# A nanobody against a DUF4248 protein

A tryptophan, set in a helix alongside two arginines and a glutamine, marked the binding site on the DUF4248 domain-containing protein of Bacteroides heparinolyticus.

Target sequence: MKSMKNFAEPDEVESWPVRPYSKSVLACAYAPEIGERSALNRLSRWLRQNTLLYQRLLQASYRPTQQIFTSKQVELIFEYLGRP

Starting nanobody: QVQLVESGGGLVQAGGSLRLACIASGRINKNSAMAWFRQAPGKEREFVAAIKWGGGDTYYGESVKGRFTISRDNAKNTVYLQMNRLKPEDTAVYFCAALQPGFTDPADEGWADFWGQGTQVTVSS

In silico complex, binder last:
């Protein structure tokens, strides 16, 4: 019946499962070499430039002032931008 | 923030070759691409070639297909453009660009997140 989850090595947790993430954590993951404000600005620009993604984010109740992405929003971001 | 620095431009005789390089100073996401565009005097900027950073898929403009080869060295954060059988019509300023993750058309410069300063290529007859 219940197949135990494959106990992934700790490194497999780095695959970024779909779940809520703070905007700053996710933005910094996409751009680890720059400061948090710059990373947030870059992610915001990427989201707005991708018109289809942005439309779907808005339909999933995204607001630019949010501090945390919901699981649905994260799923959409990963679908269009790929994981960090 | 990501700075792109082109090199390798110059004057070359028709039929000759040049190799351009573009070094990026920041991380390039695997779902991004690096691209070359060019602009001849009095003309609109035109797509030349792009390479997806992860996986290495390549894209070419029709006017350069078969003559130019784009390649990358991820360890050096560098993209190259090998230009063979150059023609006077290839004379232009060549710009390196980084295309944001999730781009759908590498030839649409609206996807370019960052641009280099450009390097002049002049092909004499």
């Amino acid at each position: 019946m219940k197949s135990m989850k494959n106990f992934a090595e700790p490194d497999e947790v780095e695959s970024w499962p779909v779940r809520p993430y703070s905007k700053s954590v996710l933005a910094c993951a996409y751009a680890p070499e720059i400061g948090e404000r710059s990373a947030l600005n870059r992610l915001s620009r990427w989201l707005r430039q991708n018109t289809l993604l942005y439309q779907r984010l808005l339909q999933a109740s995204y607001r630019p002032t949010q501090q945390i992405f919901t699981s649905k929003q994260v799923e959409l971001i990963f679908e269009y931008l790929g994981r960090p | 923030q990501v700075q792109l620095v082109e090199s390798g431009g110059g004057l070359v005789q028709a039929g000759g070759s040049l190799r351009l390089a573009c070094i990026a100073s920041g991380r390039i996401n695997k779902n991004s691409a690096m691209a070359w565009f060019r602009q001849a005097p009095g003309k609109e900027r035109e797509f030349v070639a792009a390479i997806k950073w992860g996986g290495g898929d390549t894209y070419y403009g029709e006017s350069v297909k078969g003559r130019f080869t784009i390649s990358r060295d991820n360890a050096k954060n560098t993209v190259y453009l090998q230009m063979n059988r150059l023609k006077p019509e290839d004379t232009a300023v060549y710009f390196c660009a980084a295309l944001q993750p999730g781009f759908t058309d590498p030839a649409d410069e609206g996807w370019a997140d960052f641009w280099g300063q450009g390097t002049q290529v002049t092909v004499s007859s």

Residues are numbered sequentially along each chain, without an antibody scheme. The binder's CDR3 loop covered that tryptophan, target W46, and its neighbours R42, R45, Q49 and N50. CDR1 met the target around P32 and near its C terminus.

Each round altered the best design so far, called the parent. All structures and binding effects here were computed, and would need confirmation by experiment.

## Round 1: N29F

Binder N29, in CDR1, only grazed target Y30, L81 and R83. With N29F, predicted affinity fell far below the parent's. No reliable binding pose emerged, and the sparse contacts of the asparagine did not explain so large a loss.

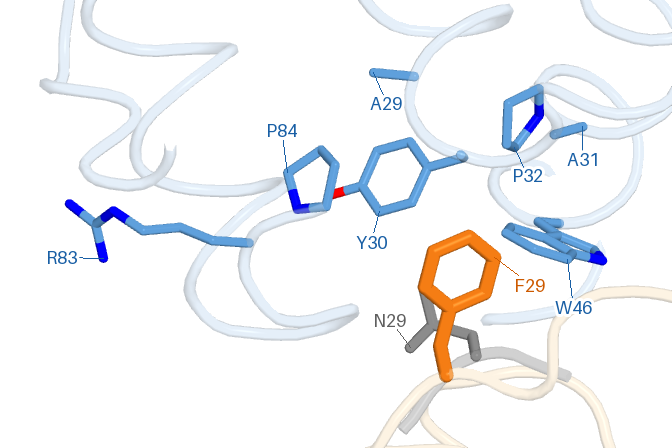
N29F near target Y30, W46, R83 and P84, with the old side chain gray, the new one orange and target residues blue. Only one of the repeated predictions is pictured each time, with dashes for its possible hydrogen bonds; the text follows the consensus of the predictions, so the two can differ.

## Round 2: Q100Y

Binder Q100, in CDR3, hydrogen-bonded to the backbone of target W46 and lay against W46 and Q49. Predicted affinity for Q100Y was classed as compromised. The variant could not be placed with confidence. A rigid tyrosine ring probably could not reproduce the bond made by glutamine's amide.

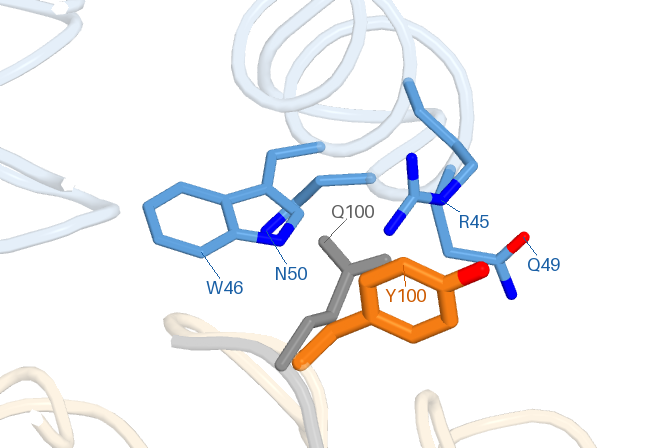
Q100Y beside target R45, W46, Q49 and N50.

## Round 3: R27Y and G110N

In CDR1, binder R27 hydrogen-bonded to the backbone of target A29, rested on P32 and bonded through its own backbone to E33. In CDR3, the backbone of binder G110 bonded to target Q49. Once both substitutions were introduced, the nanobody became a tighter predicted binder and the new parent.

Y27 lay along target Y30, A31, P32 and E33, while N110 kept the backbone bond. Broader packing by the ring may have outweighed the lost hydrogen bonds, but neither substitution was tested alone.

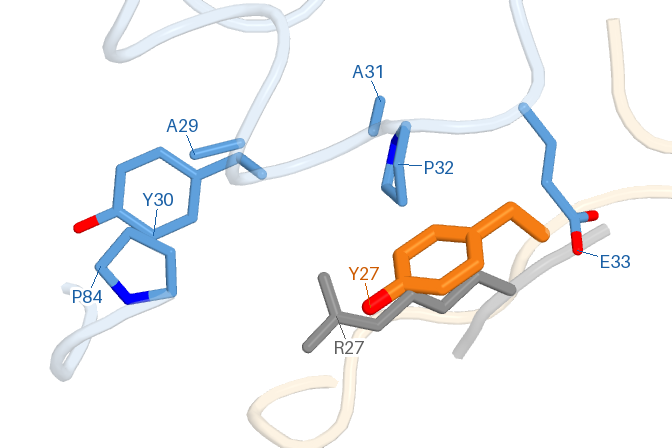
R27Y beside target A29, Y30, A31, P32 and E33.

## Round 4: W111S

Binder W111, in CDR3, covered target Q49 and N50. W111S left computed affinity greatly diminished, with no dependable pose. Polar amides can offer packing surface to a broad indole ring, and serine was presumably too small to use it.

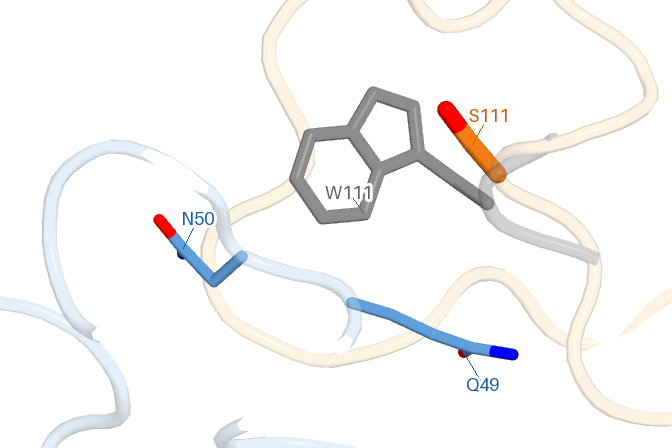
W111S with target Q49 and N50.

## Round 5: Y27R and N31T

Binder Y27 lined the target from Y30 to E33. Binder N31, also in CDR1, touched target L81 and hydrogen-bonded to the backbones of L81 and R83. Predicted affinity for the pair was severely compromised, and the pose was uncertain. Losing the ring, replacing the amide with a shorter, branched side chain, or both could have been responsible.

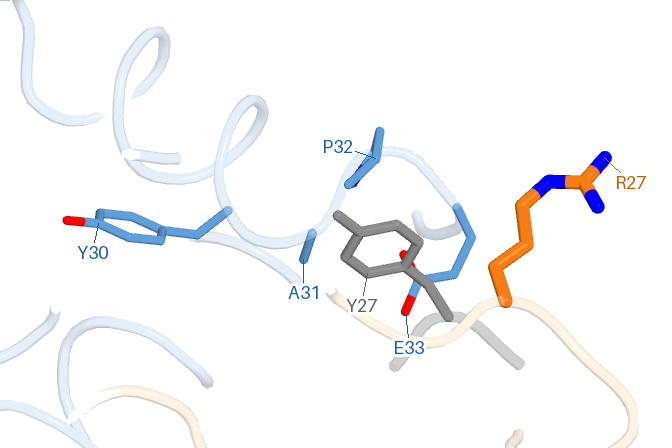
Y27R beside target Y30, A31, P32 and E33.

## Round 6: P101I

Binder P101, in CDR3, nestled against target W46 and L81. With P101I in place, the nanobody became a far weaker predicted binder, lacking a convincing pose. Isoleucine is also nonpolar, so proline's compact shape or its restraint of the backbone probably mattered.

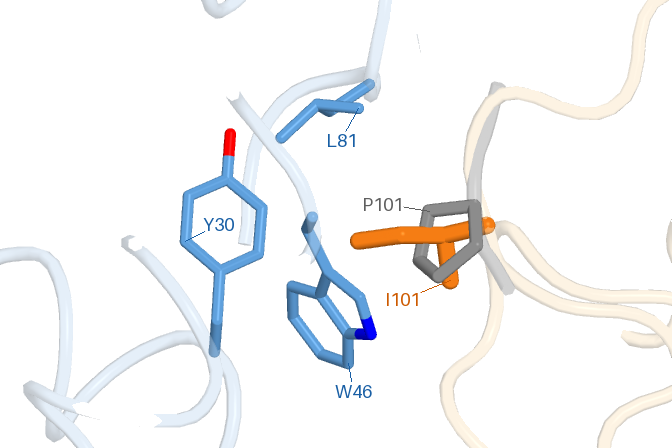
P101I near target Y30, W46 and L81.

## Round 7: N29Q

In this parent, binder N29 hydrogen-bonded to the backbone of target Y30. N29Q retained about the same predicted affinity and was not carried forward. The longer glutamine leaned on target Y30 and bonded to the backbone of R83 instead, apparently an even exchange.

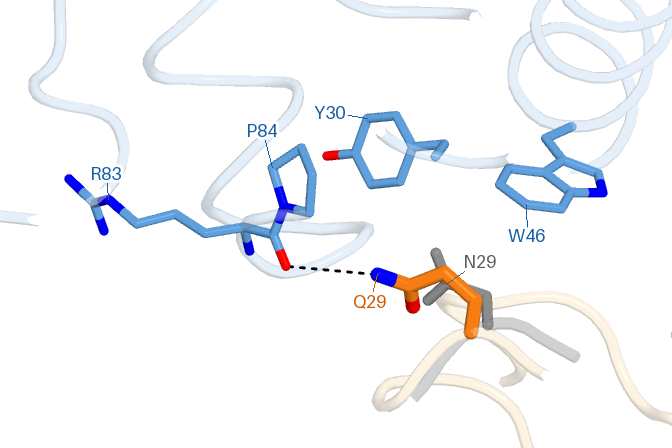
N29Q among target Y30, W46, R83 and P84.

## Round 8: D113Q

Binder D113, in CDR3, formed a salt bridge with target R45 and a hydrogen bond with W46. Modelled affinity for D113Q was compromised. Glutamine still bonded to W46 and packed against it, but the salt bridge disappeared, as did the contact of binder F114 with target R42. A neutral amide seemed a poor replacement for a negative charge beside these arginines.

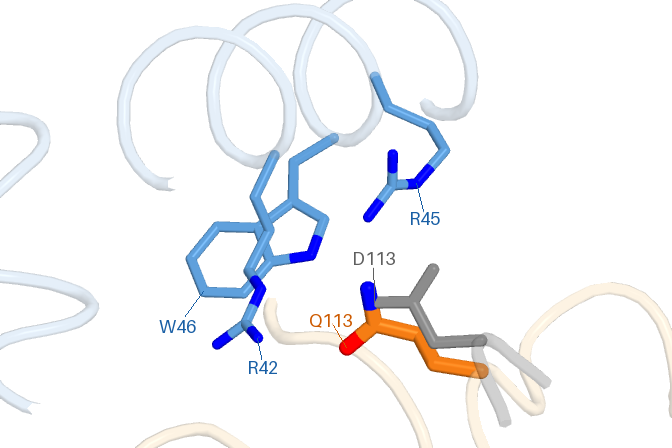
D113Q with target R42, R45 and W46.

## Round 9: Q100G

Binder Q100 still lay against target W46 and Q49, bonded to the W46 backbone. Q100G lowered predicted affinity sharply. Glycine scarcely reached either residue, and binder N110 lost its backbone bond to Q49, suggesting that the glutamine also steadied other parts of CDR3.

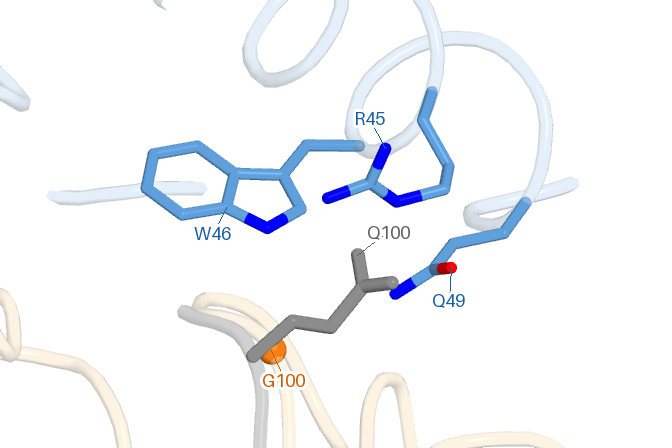
Q100G beside target R45, W46 and Q49.

## Round 10: P101F

Phenylalanine replaced binder P101, which sat against target W46 and L81. Once it was introduced, the nanobody was expected to bind far more weakly. No trustworthy pose was found. As with isoleucine, extra nonpolar bulk apparently could not replace the fit or rigidity of proline.

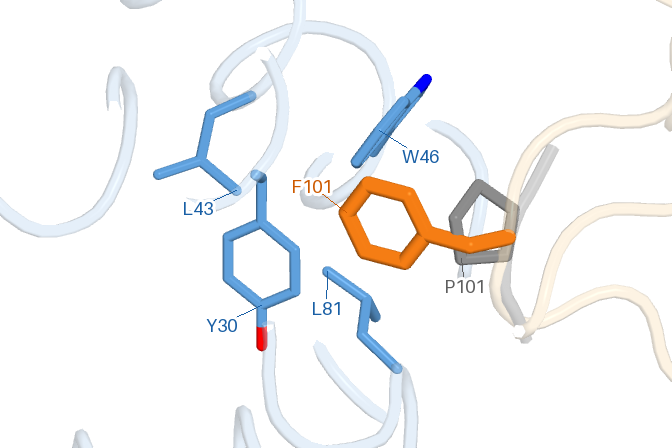
P101F laid onto the earlier design's pose, with target Y30, L43, W46 and L81.

## Round 11: D113E

Binder D113 paired with target R45 and hydrogen-bonded to W46. Predicted affinity for D113E was classed as improved, and the variant became the parent. Glutamate kept both interactions, added a salt bridge to target R42 and packed against R42 and W46. Its extra methylene probably brought the charge within reach of both arginines.

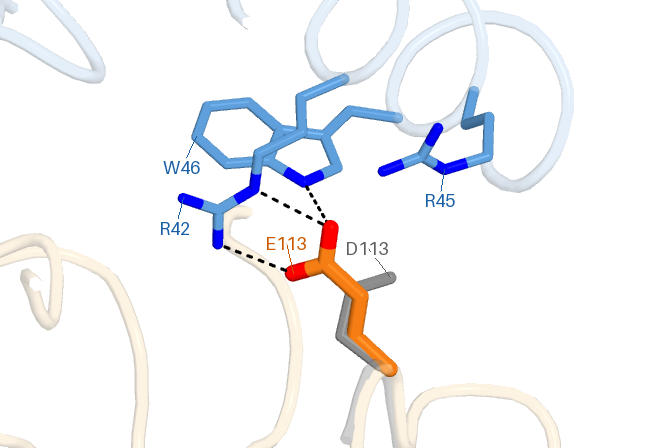
D113E with target R42, R45 and W46.

## Round 12: E113S

Binder E113 now engaged target R42, R45 and W46. E113S left computed affinity far below the parent's, and the pose was unresolved. Serine offered neither charge nor reach, the two properties that the earlier substitutions here had suggested were useful.

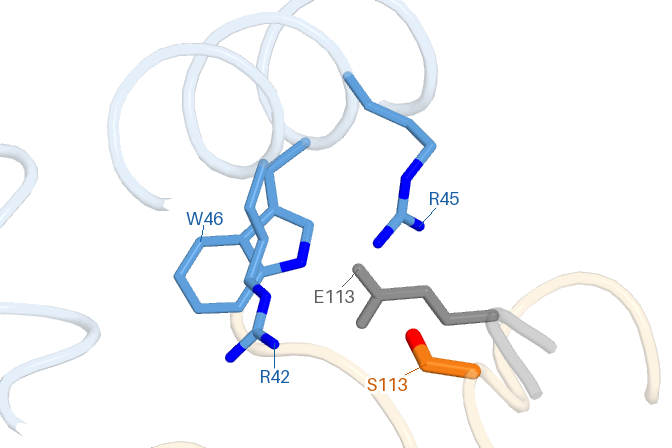
E113S near target R42, R45 and W46.

## Round 13: N31D

Binder N31 hydrogen-bonded to the backbones of target L81 and R83 and touched L81 and G82. With N31D, the nanobody became a much weaker predicted binder that could not be reliably positioned. Aspartate has nearly the same shape but cannot donate hydrogen bonds, and its charge was probably unwelcome near backbone carbonyls.

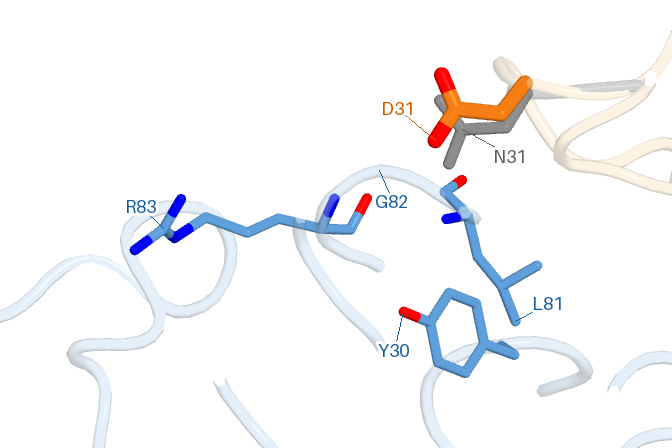
N31D laid onto the earlier design's pose, with target Y30, L81, G82 and R83.

## Round 14: N29F

Binder N29 hydrogen-bonded to the backbone of target Y30. Predicted affinity for N29F was improved, and the substitution was carried forward. The ring packed against target Y30, W46, R83 and P84, apparently outweighing the loss of both that bond and the one from binder N31 to target R83.

The same substitution had fared very poorly in round 1. The parent had since gained R27Y, G110N and D113E, which may have settled the loops enough to seat the ring, though their separate roles were untested.

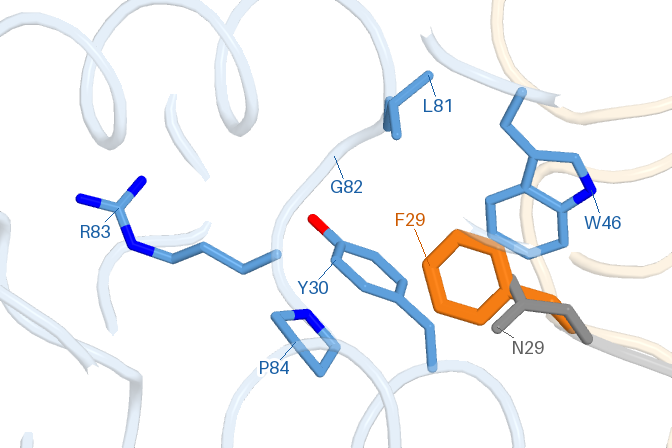
N29F among target Y30, W46, R83 and P84.

## Round 15: F114H

Binder F114, in CDR3, rested on target R42. F114H diminished predicted affinity relative to the parent. Histidine only brushed the arginine, its smaller, more polar ring probably making a poorer partner for that long, cationic side chain.

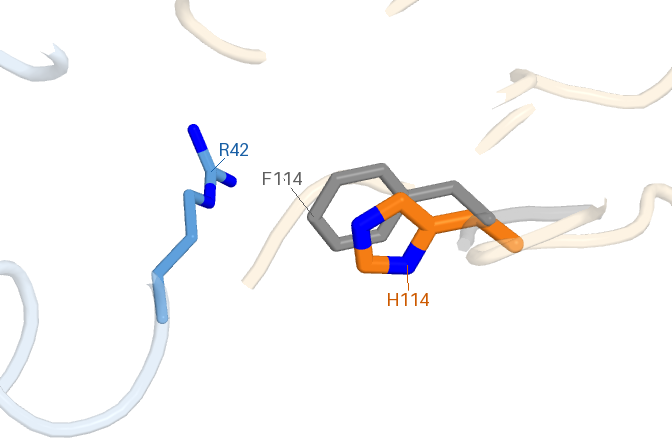
F114H beside target R42.

## Round 16: Q100G

In the current parent, binder Q100 kept its contacts with target W46 and Q49. Modelled affinity for Q100G was again severely compromised, this time without a credible pose. Gains elsewhere had apparently not made the glutamine dispensable.

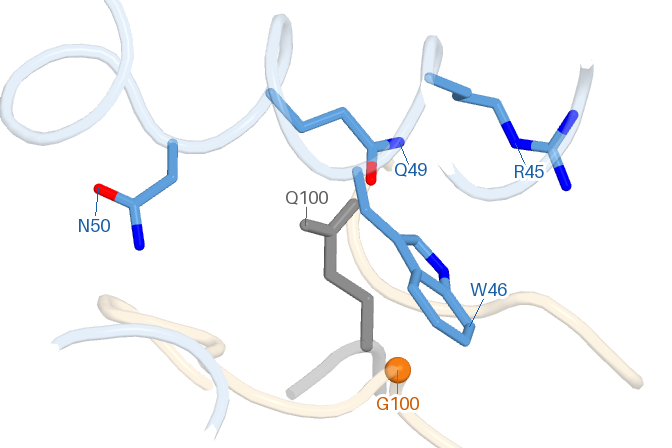
Q100G with target R45, W46, Q49 and N50.

## Round 17: G102Y

Binder G102, in CDR3, hydrogen-bonded through its backbone to target N50. Once G102Y was introduced, predicted binding became far weaker, and no clear pose remained. Tyrosine may have crowded this close approach or disfavored a backbone conformation open to glycine.

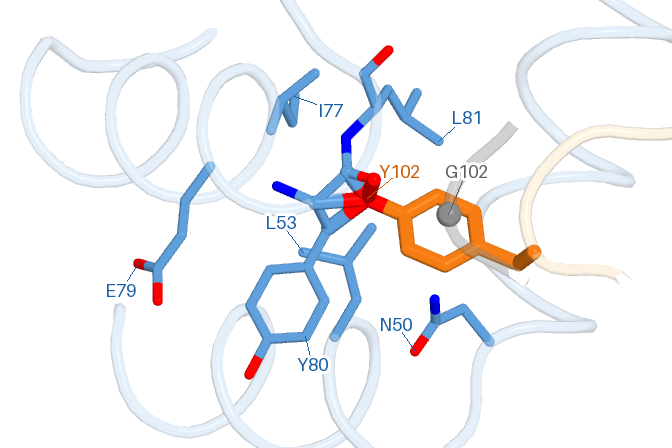
G102Y near target N50, L53, Y80 and L81.

## Round 18: F114P

Proline replaced binder F114, whose ring lay on target R42. Predicted affinity dropped steeply, and the complex could not be modelled with confidence. Besides removing the aromatic face, proline may have distorted the base of CDR3.

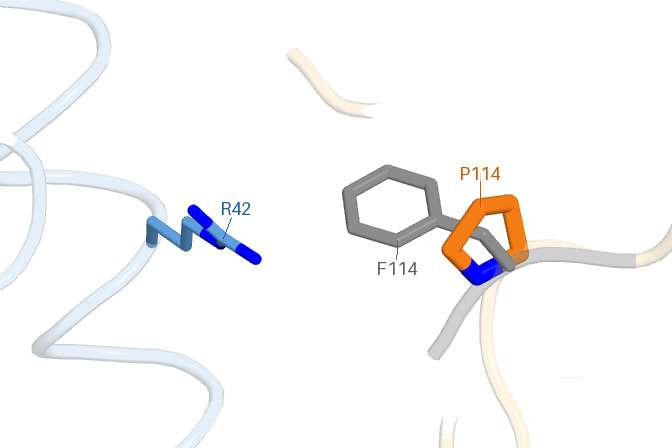
F114P laid onto the earlier design's pose, with target R42.

## Round 19: F114M

Methionine took the place of binder F114 beside target R42. Computed affinity for F114M was compromised. Methionine made no lasting target contact, and binder E113 lost its packing against target R42 and W46. The phenyl ring may therefore have helped to organize its neighbour's contacts.

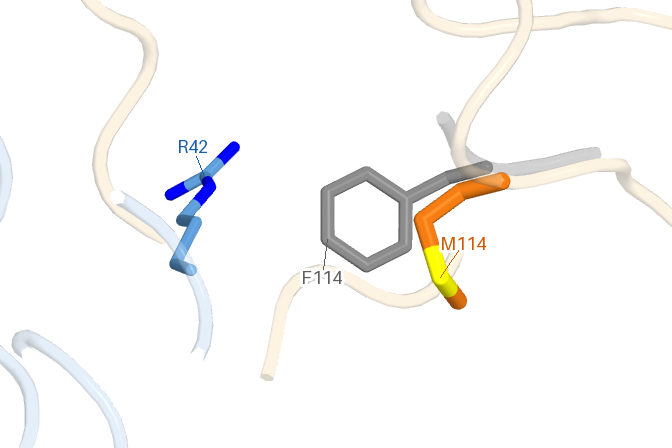
F114M beside target R42.

## The resulting design: R27Y, N29F, G110N and D113E

The best design came from round 14. Its predicted binding was far better than that of the starting nanobody, and its interface was modelled with moderate confidence.

Final sequence: QVQLVESGGGLVQAGGSLRLACIASGYIFKNSAMAWFRQAPGKEREFVAAIKWGGGDTYYGESVKGRFTISRDNAKNTVYLQMNRLKPEDTAVYFCAALQPGFTDPADENWAEFWGQGTQVTVSS

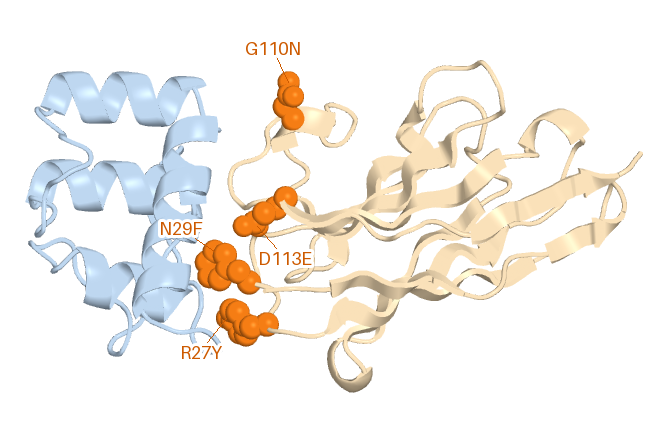
The whole final complex, with the target pale blue, the binder pale orange and side chains that differ from the start as orange spheres.

## What the target wanted

The predictions favored a close-fitting CDR3 around target W46: glutamine at binder position 100 to bond to the backbone, compact proline at 101 and glycine at 102. They preferred a broad tryptophan at 111 over target Q49 and N50. Beside the target's arginines, they favored a long acidic side chain at 113 and a phenyl ring at 114.

In CDR1, they favored a hydrogen-bond-donating asparagine at 31 and, once the other retained substitutions were present, phenylalanine at 29. Tyrosine at 27 and asparagine at 110 were supported only as a pair.

The predictions argued against enlarging binder positions 100 to 102, trimming 100 or 111, making 31 acidic, neutralizing 113, or giving up the phenyl ring at 114.